Scientist: A tyrosine sits in a short loop of our target, a MerR family transcriptional regulator from Pseudomonadota, amid a mostly helical site. What does a minibinder need to fit there?

The target sequence is: MARISNSKVQTIRYYEQIGLLPAPERTPGNQRIYRQAHLDRLGFIRHSRELGFSLEQIKEILALSDDPGQPCATVDQIARRHLLEVESRIERLQSMGRELKRMLNQCSGNKVADCRIIEALSNHQFSRPDEPVSDRKPPPPHRSA

The starting binder, our first working design, is: PEELVLNESQMARYMRFLDYLDELDVNFSSDIAIEVFKFLLENNDDDDFTKEEFMEIIERFLA

Computed backbone of the complex, before any changes:
Amino acid sequence: MARISNSKVQTIRYYEQIGLLPAPERTPGNQRIYRQAHLDRLGFIRHSRELGFSLEQIKEILALSDDPGQPCATVDQIARRHLLEVESRIERLQSMGRELKRMLNQCSGNKVADCRIIEALSNHQFSRPDEPVSDRKPPPPHRSA
Amino acid sequence: PEELVLNESQMARYMRFLDYLDELDVNFSSDIAIEVFKFLLENNDDDDFTKEEFMEIIERFLA
């Protein structure tokens, strides 16, 4: 019966293919076996993903840890870049919070048709480069036509 | 020192176990998580455990 465990098998095999997990040992019957080091690495991957690291960042960190001659500054560079991304997201969330507070302060209507919150949400899909508080960044220009 | 050895199905169950810890906001160290999982394997033979069964076992280790 295919269950959540079957989708996890696919994820484990994907991690092996992209080099996040080392190739497992094989029994004489050619069955995969995993040792405690593989479990430790899964835990590391999970924790790093909860902190928002991408799989590529995690792979880079693990490759550096496999080479003890590498300077720690490279790991610091990866983490610093990720911190900047997290700080940017915090700023955008704070901007959204200020906008919601402003909408709530202006909303005095009793009907949805007159609600400034509905109106403002309907208009939010436009980029606003001249926002009075510069509390958000424009969307990335990656939309292809 | 005793070393845990898993087949592929058991490795997939370990990954699901980690997902349940995250869902419950339980922050086990790697060593504790592996020890709890060994207990799970010894007490659940072949099938995926339910979320309720999993929570019962986790509560024993948290108590």
């Amino acid at each position: 019966m295919a269950r959540i465990s079957n989708s996890k098998v696919q994820t484990i095999r994907y991690y092996e293919q992209i080099g996040l997990l080392p190739a497992p040992e094989r029994t004489p019957g050619n069955q995969r076996i995993y040792r405690q080091a593989h479990l430790d690495r899964l835990g590391f991957i999970r924790h790093s993903r909860e902190l928002g690291f991408s799989l590529e960042q995690i792979k880079e960190i693990l490759a550096l840890s496999d080479d003890p001659g590498q300077p720690c500054a490279t790991v610091d560079q990866i983490a610093r870049r990720h911190l900047l991304e997290v700080e940017s997201r915090i700023e955008r969330l704070q901007s959204m919070g200020r906008e919601l507070k402003r909408m709530l302060n202006q909303c005095s209507g009793n009907k949805v048709a007159d609600c400034r919150i509905i109106e403002a949400l309907s208009n939010h899909q436009f980029s606003r480069p001249d926002e009075p508080v510069s509390d958000r960044k424009p969307p990335p220009p990656h939309r292809s036509a | 020192p005793e070393e845990l050895v898993l087949n592929e199905s058991q490795m997939a169950r370990y990954m699901r176990f980690l997902d349940y810890l995250d869902e419950l906001d339980v922050n086990f160290s790697s060593d504790i998580a592996i020890e709890v999982f060994k207990f799970l394997l010894e007490n659940n033979d072949d099938d995926d455990f339910t979320k309720e069964e999993f929570m019962e076992i986790i509560e024993r280790f948290l108590a």

Colleague: Every structure and outcome here is computed from a predicted interface, not measured. Each round edits the working design, and only improvements carry forward.

Scientist: The first round takes binder Met11 to Glu and Ala12 to Gln. Met11 lies against target Ile12, Tyr34, His38, Leu39 and Leu42, and Ala12 against target Lys8. Does this compromise binding?

Colleague: Yes, predicted binding is severely compromised, and the binder has no reliable placement. Burying a charge in that largely hydrophobic patch is probably costly, though Gln12 may contribute.

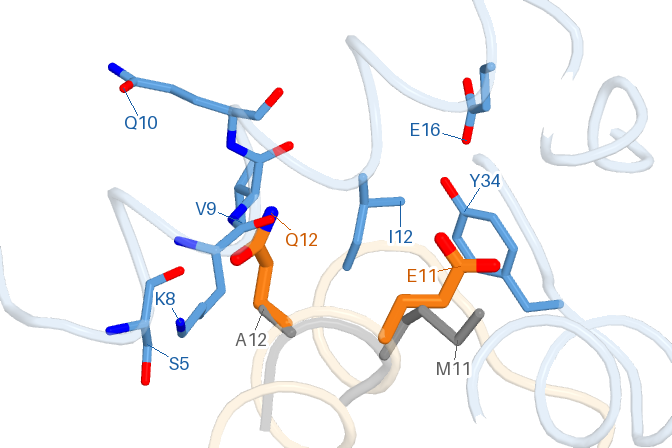
Met11 to Glu and Ala12 to Gln are overlaid on the earlier pose near target Lys8, Ile12 and Tyr34, with old side chains gray, new ones orange and target residues blue. Here and below, any dashes link polar atoms that lie close in one sampled model; a bond that most other predictions lack is treated as absent in the text.

Scientist: Next come Glu3 to Gln and Ala12 to Val. Glu3 forms a salt bridge with target Arg35, and Ala12 meets target Lys8. Is the binder worse?

Colleague: No, it is predicted to bind about the same. Gln3 loses the bridge and only grazes target Gln36, while Val12 reaches target Ser5, Lys8 and Val9. Loss and gain may cancel. Neither edit is kept.

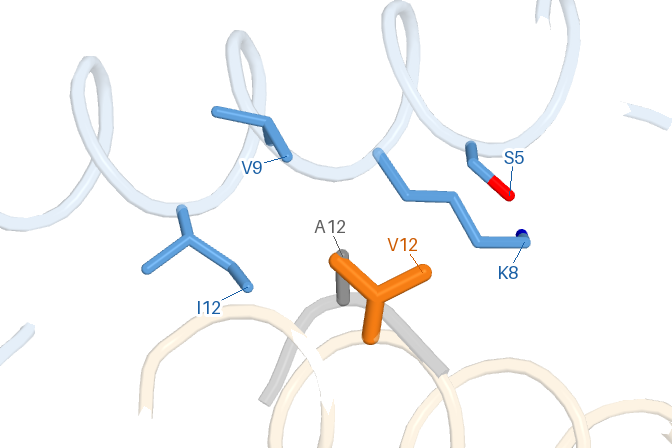
Ala12 to Val is shown with target Ser5, Lys8, Val9 and Ile12.

Scientist: Rate Arg16 to Glu with Ser30 to Asn. Arg16 rests on target Ile4, and Ser30 hydrogen-bonds to target Asp40.

Colleague: The pair helps predicted binding and joins the working design. Glu16 hydrogen-bonds to the backbone of target Ser5 and touches target Lys8, while Asn30 keeps the Asp40 bond. An acid plausibly suits that lysine's neighborhood better than arginine, but neither edit is tested alone.

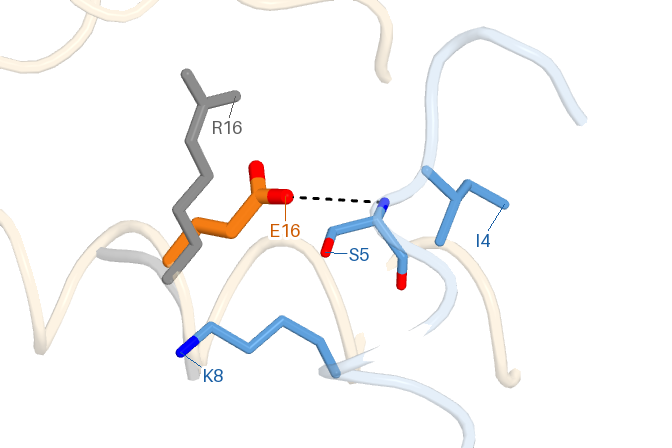
Arg16 to Glu is shown with target Ile4, Ser5 and Lys8.

Scientist: Tell me if Leu6 to Pro with Arg13 to Ala compromises binding. Leu6 touches target Leu39 and shares a backbone hydrogen bond with target Tyr34. Binder Arg13 has no steady partner.

Colleague: Yes, modelled binding weakens. Pro6 keeps the bond and touches target Tyr34, Arg35 and Leu39, but binder Glu3 loses its salt bridge, Met11 leaves target Ile12, and Tyr14 leaves target Leu42. Proline's rigid ring may shift the loop and adjoining helix.

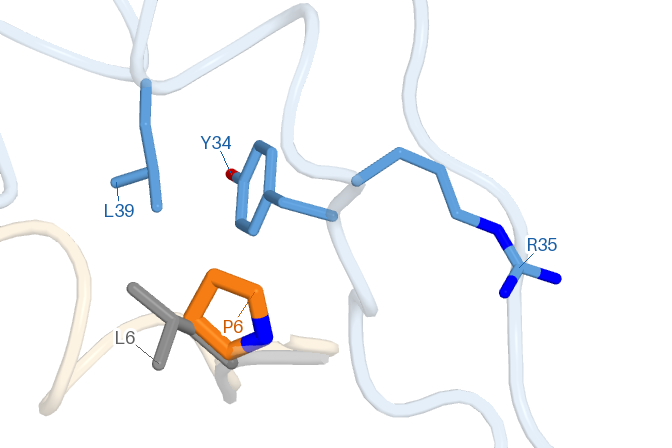
Leu6 to Pro is shown with target Tyr34, Arg35 and Leu39.

Scientist: Is the binder worse after Asn30 to His and Asp48 to Glu? Asn30 bonds to target Asp40, and Asp48 makes no lasting target contact.

Colleague: No, predicted binding is about level, so the working design stands. His30 leans on Asp40 and preserves the hydrogen bond, apparently doing the same job, while Glu48 remains unengaged.

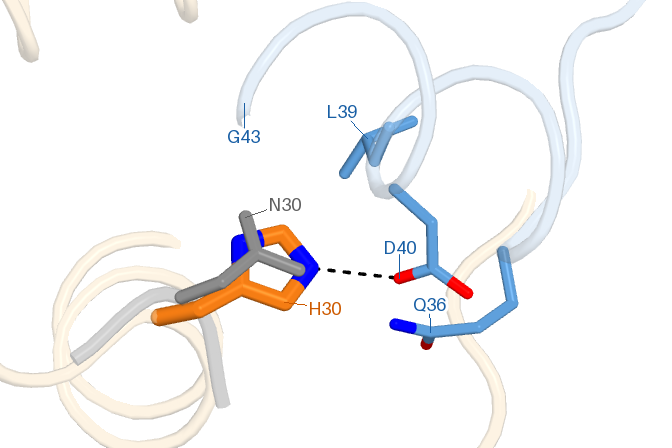
Asn30 to His is shown with target Gln36, Leu39, Asp40 and Gly43.

Scientist: Do Leu4 to Val and Tyr14 to Arg help, hurt or do neither? Leu4 brushes target Tyr34, Arg35, Gln36 and Leu39, and Tyr14 covers target Leu39 and Leu42.

Colleague: They hurt predicted binding badly. Val4 meets Gln36 and Leu39, while Arg14 retains both leucines and bonds to Leu39's backbone. However, binder Val5 loses target Ile33, Met11 loses Leu39, and Asp22 loses its bridge to target Arg46. A charge beside the hydrophobic patch may unsettle the fit.

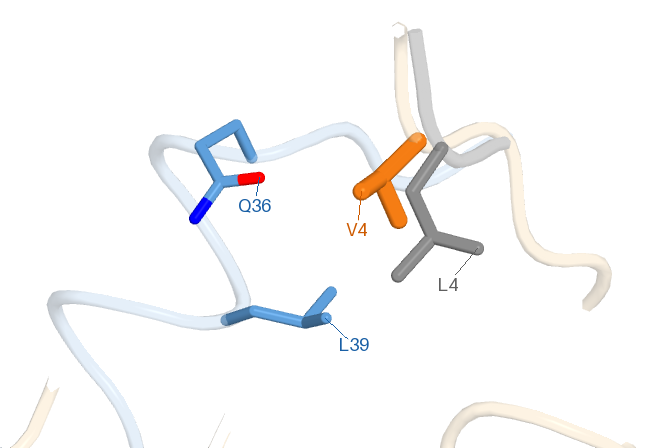
Leu4 to Val is shown with target Gln36 and Leu39.

Scientist: Now take the lightly engaged Leu4 to Tyr, and Glu16, which meets target Ser5 and Lys8, to His. Is binding compromised?

Colleague: Yes, it is predicted to weaken. Tyr4 only skims target Tyr34, His16 rests on target Ile4 without the Ser5 bond, and binder Met15 loses target Ile12. Giving up that hydrogen bond is a likely cost.

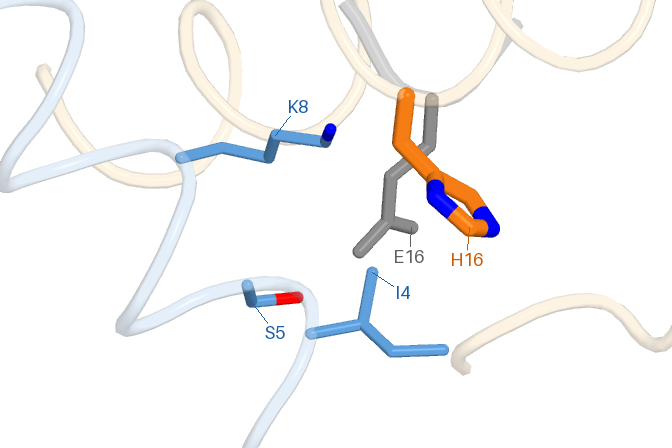
Glu16 to His is shown with target Ile4, Ser5 and Lys8.

Scientist: This round combines Asn7 to Val, Met15 to Ala, Glu16 to Asn and Leu18 to Asp. On the target, Asn7 grazes Arg32 and Tyr34; Met15 nestles among Lys8, Thr11, Ile12 and Leu42; Glu16 meets Ser5 and Lys8; and Leu18 touches Leu42 and Arg46. Is the binder worse?

Colleague: Yes, far worse in the prediction, with no dependable bound arrangement. Removing two large nonpolar side chains probably strips the first helix of much of its grip.

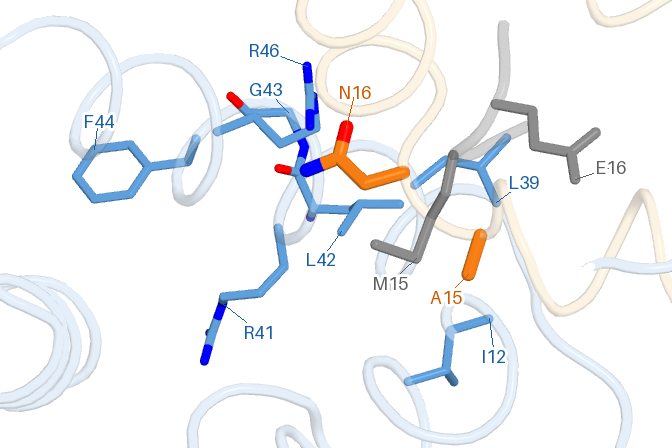
Met15 to Ala and Glu16 to Asn are overlaid on the earlier pose, with target Ile12, Leu39, Leu42 and Arg46.

Scientist: Rate Ser9 to Phe, Met15 to Phe, Glu16 to Gln and Ile34 to Leu. Ser9 has no steady partner, Met15 and Glu16 sit as just described, and Ile34 touches target Gln36 and Leu39.

Colleague: They hurt computed binding. On the target, Phe9 brushes Met1, Phe15 adds Tyr15 and Arg46, Gln16 touches only Ile4, and Leu34 keeps only Leu39. The hydrogen bonds to target Ser5 and Asp40 disappear, which may outweigh the ring's wider reach.

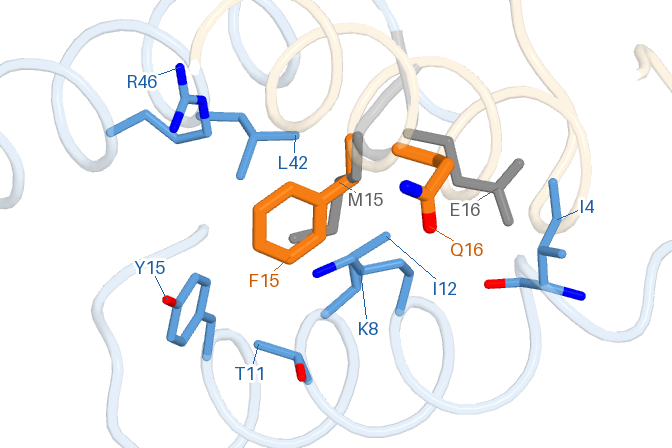
Met15 to Phe and Glu16 to Gln are shown with target Ile4, Lys8, Tyr15, Leu42 and Arg46.

Scientist: Tell me if Val5 to Leu with Ile34 to Leu compromises binding. Val5 lies on target Ile33, and binder Ile34 on target Gln36 and Leu39.

Colleague: Yes, predicted binding drops. Both positions keep their partners, and Leu5 adds target Arg35, but binder Tyr14 loses target Leu42 and Asn30 loses its bond to target Asp40. The altered shapes may nudge the helices.

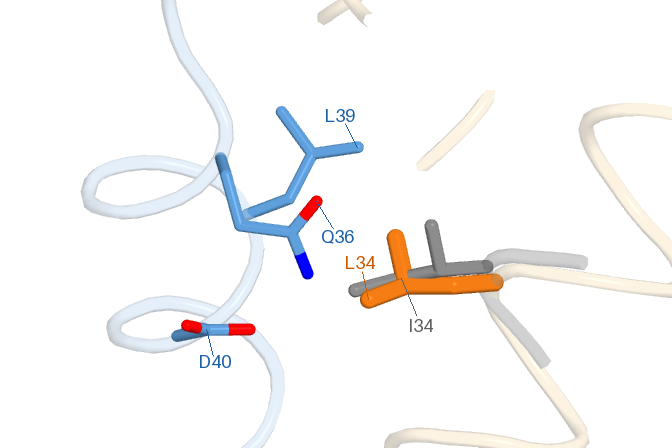
Ile34 to Leu is shown with target Gln36, Leu39 and Asp40.

Scientist: Is the binder worse after Met15 to Glu and Asp19 to Leu? Met15 sits among target Lys8, Thr11, Ile12 and Leu42, and Asp19 forms a salt bridge with that lysine.

Colleague: Yes, it is expected to bind far worse. Glu15 retains only Leu42, and Leu19 finds no steady partner. The chemistry seems reversed, with charge at a nonpolar spot and hydrocarbon where an acid paired.

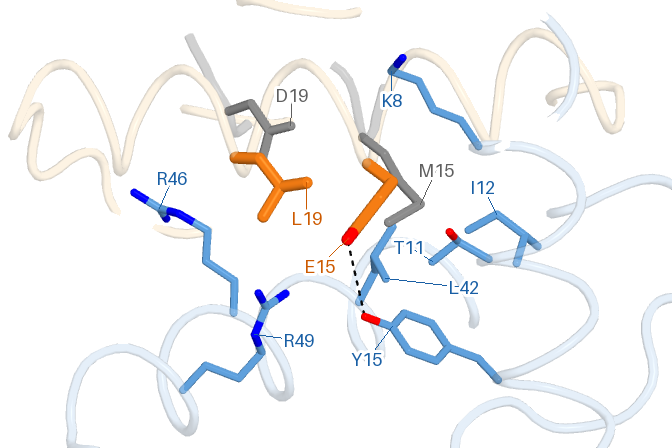
Met15 to Glu and Asp19 to Leu are shown with target Lys8, Ile12, Leu42 and Arg46.

Scientist: Rate Val5 to Leu, Leu6 to Gly, Asn7 to Tyr and Tyr14 to Phe. On the target, Val5 meets Ile33, Leu6 holds Tyr34 and Leu39, Asn7 skims Arg32 and Tyr34, and Tyr14 covers Leu39 and Leu42.

Colleague: They hurt greatly in the prediction, which cannot place the binder with confidence. Glycine removes a side chain and may loosen the loop, but any of these edits could contribute.

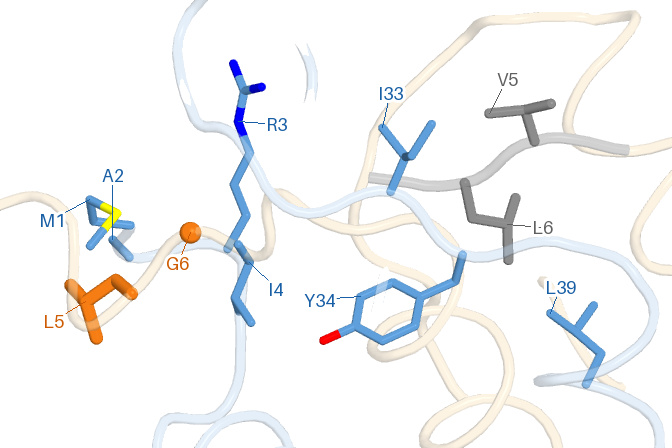
Val5 to Leu and Leu6 to Gly are overlaid on the earlier pose, with target Ile33, Tyr34 and Leu39.

Scientist: Does Leu6 to His with Asp48 to Glu compromise binding? Leu6 engages target Tyr34 and Leu39, while Asp48 has no regular partner.

Colleague: Yes, modelled binding falls sharply. His6 keeps both the backbone bond and Leu39, Glu48 stays unengaged, and binder Met11 loses target Ile12. The contacts hardly explain so large a drop. Since Glu48 appeared in a neutral round, the more polar His6 is the likelier cause.

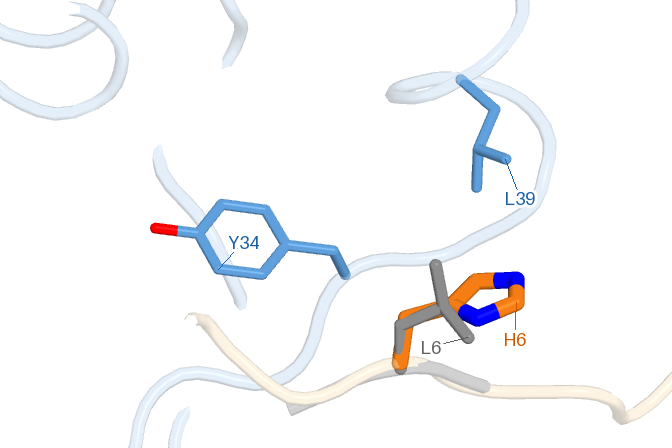
Leu6 to His is shown with target Tyr34 and Leu39.

Scientist: Is the binder worse after Met11 to Leu and Asp22 to Glu? Met11 occupies the patch around target Ile12 and Tyr34. Asp22 bridges to target Arg46, near the like-charged target Glu50.

Colleague: No, it is predicted to bind better, and both edits enter the working design. Leu11 keeps target Ile12, Tyr34, Leu39 and Leu42, dropping His38. Glu22 touches Glu50 and lacks the bridge here. The contacts show no obvious gain, though the less flexible leucine may fill the patch at lower cost.

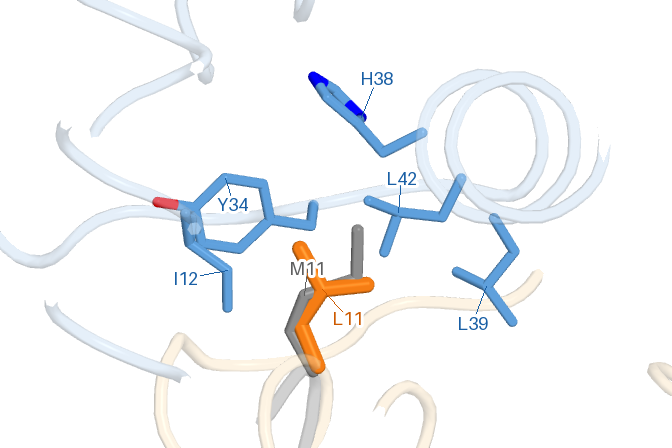
Met11 to Leu is shown with target Ile12, Tyr34, His38, Leu39 and Leu42.

Scientist: Rate Asn7 to Thr, Tyr14 to Leu, Leu18 to Met and Asn30 to His. On the target, Asn7 grazes Arg32 and Tyr34, Tyr14 now touches Leu39, Leu18 touches Leu42, and Asn30 bonds to Asp40.

Colleague: They help predicted binding, and all carry forward. Thr7 grazes the same partners and Leu14 only brushes Leu39. Met18 reaches target Arg46, His30 moves onto target Gly43, Arg46 and His47, and binder Lys38 gains target Gln36 and Leu39. Broader coverage of that target helix may explain it, though no single edit earns the credit.

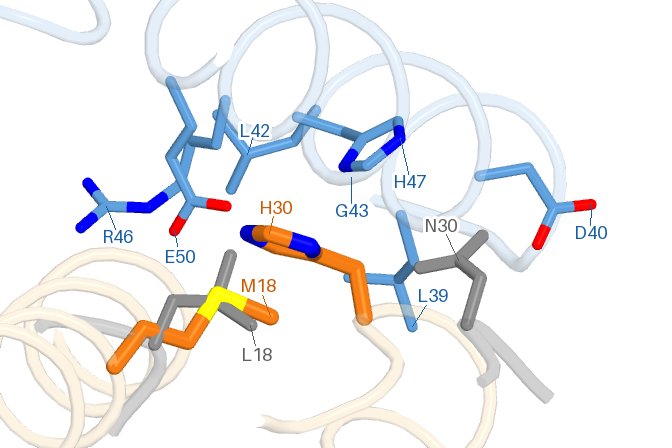
Asn30 to His and Leu18 to Met are shown with target Asp40, Leu42, Gly43, Arg46 and His47.

Scientist: Tell me if Glu22 to Trp with Phe28 to Asp compromises binding. Glu22 now bridges to target Arg46, still near Glu50, and Phe28 has no steady target contact.

Colleague: Yes, predicted binding suffers heavily. Trp22 hydrogen-bonds to Glu50, but the bridge is gone and binder His30 loses target Arg46 and His47. Asp28 stays unengaged, although losing phenylalanine might disturb the binder's own fold.

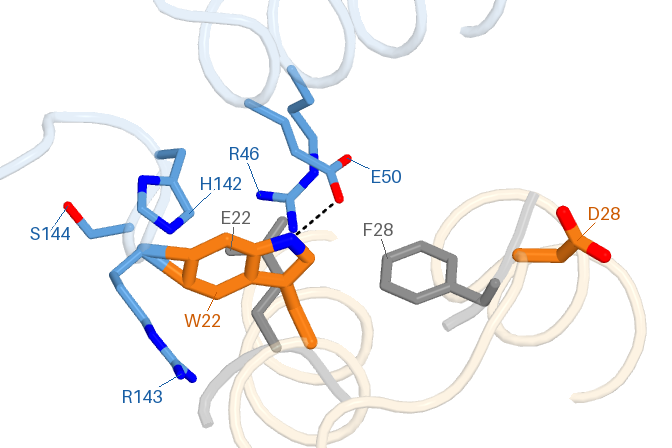
Glu22 to Trp and Phe28 to Asp are shown with target Arg46 and Glu50.

Scientist: Is the binder worse after Ala12 to Phe, Leu14 to Val, Glu16 to Ile and Asp19 to His? On the target, Ala12 meets Lys8, Leu14 brushes Leu39, Glu16 touches Ile4 and bonds to Ser5, and Asp19 bridges Lys8 and Arg46.

Colleague: Yes, computed binding is far worse, and no trustworthy placement emerges. Losing both acids probably removes polar anchors, and Phe12 may crowd the interface.

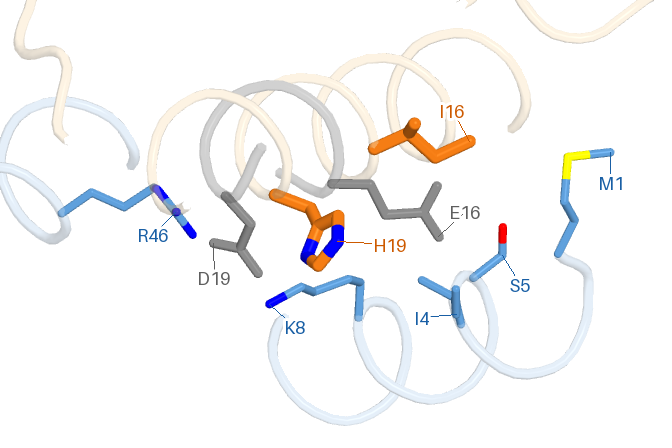
Asp19 to His and Glu16 to Ile are overlaid on the earlier pose, with target Ile4, Ser5, Lys8 and Arg46.

Scientist: Rate Glu16 to Gln with His30 to Phe. Glu16 holds target Ile4 and Ser5, and His30 lies along target Gly43, Arg46 and His47.

Colleague: They hurt predicted binding. Gln16 touches target Ile4 and Lys8 without bonding to Ser5, and Phe30 keeps Arg46 and His47 but loses Gly43. Either loss could matter.

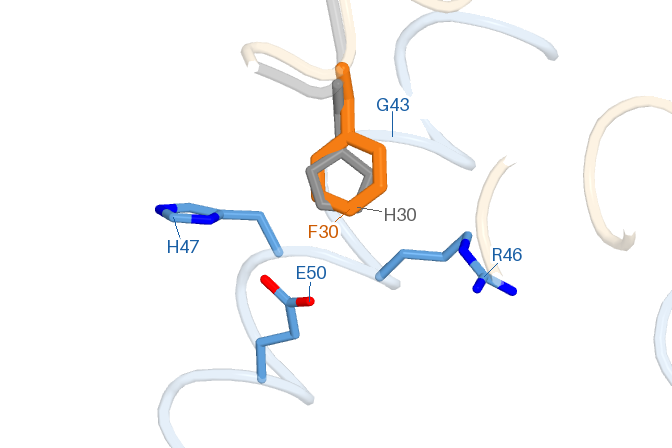
His30 to Phe is shown with target Gly43, Arg46, His47 and Glu50.

Scientist: Which design comes out best?

Colleague: The one carrying Asn7 to Thr, Met11 to Leu, Tyr14 to Leu, Arg16 to Glu, Leu18 to Met, Asp22 to Glu and Ser30 to His, by way of Asn. It is predicted to bind far better than the start, with a confidently modelled interface.

Its sequence is: PEELVLTESQLARLMEFMDYLEELDVNFSHDIAIEVFKFLLENNDDDDFTKEEFMEIIERFLA

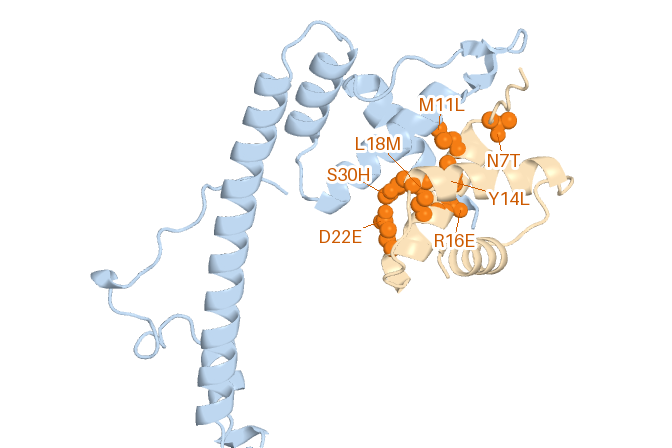
The final complex shows the target in pale blue and the binder in pale orange, with side chains that differ from the start as orange spheres.

Scientist: So what does this target want from a binder?

Colleague: The predictions favor a nonpolar center, with binder Leu6, Leu11 and Met15 covering target Ile12, Tyr34, Leu39 and Leu42, and a backbone hydrogen bond to that tyrosine. Around it they favor acids: binder Glu3 at target Arg35, Glu8 at target Arg13 and Arg32, Glu16 at target Ser5, Asp19 at target Lys8 and Arg46, and Glu22 at that same Arg46. Binder Met18 and His30 extend the coverage around it, while binder Ile34 and Lys38 rest on target Leu39.

They disfavor charge at binder positions 11, 14, 15 and 18, and replacing Leu6, Glu16 or Asp19, though every such edit comes with others, so these remain inferences. Even a conservative edit, or one that adds contacts, can accompany weaker predicted binding when hydrogen bonds elsewhere give way.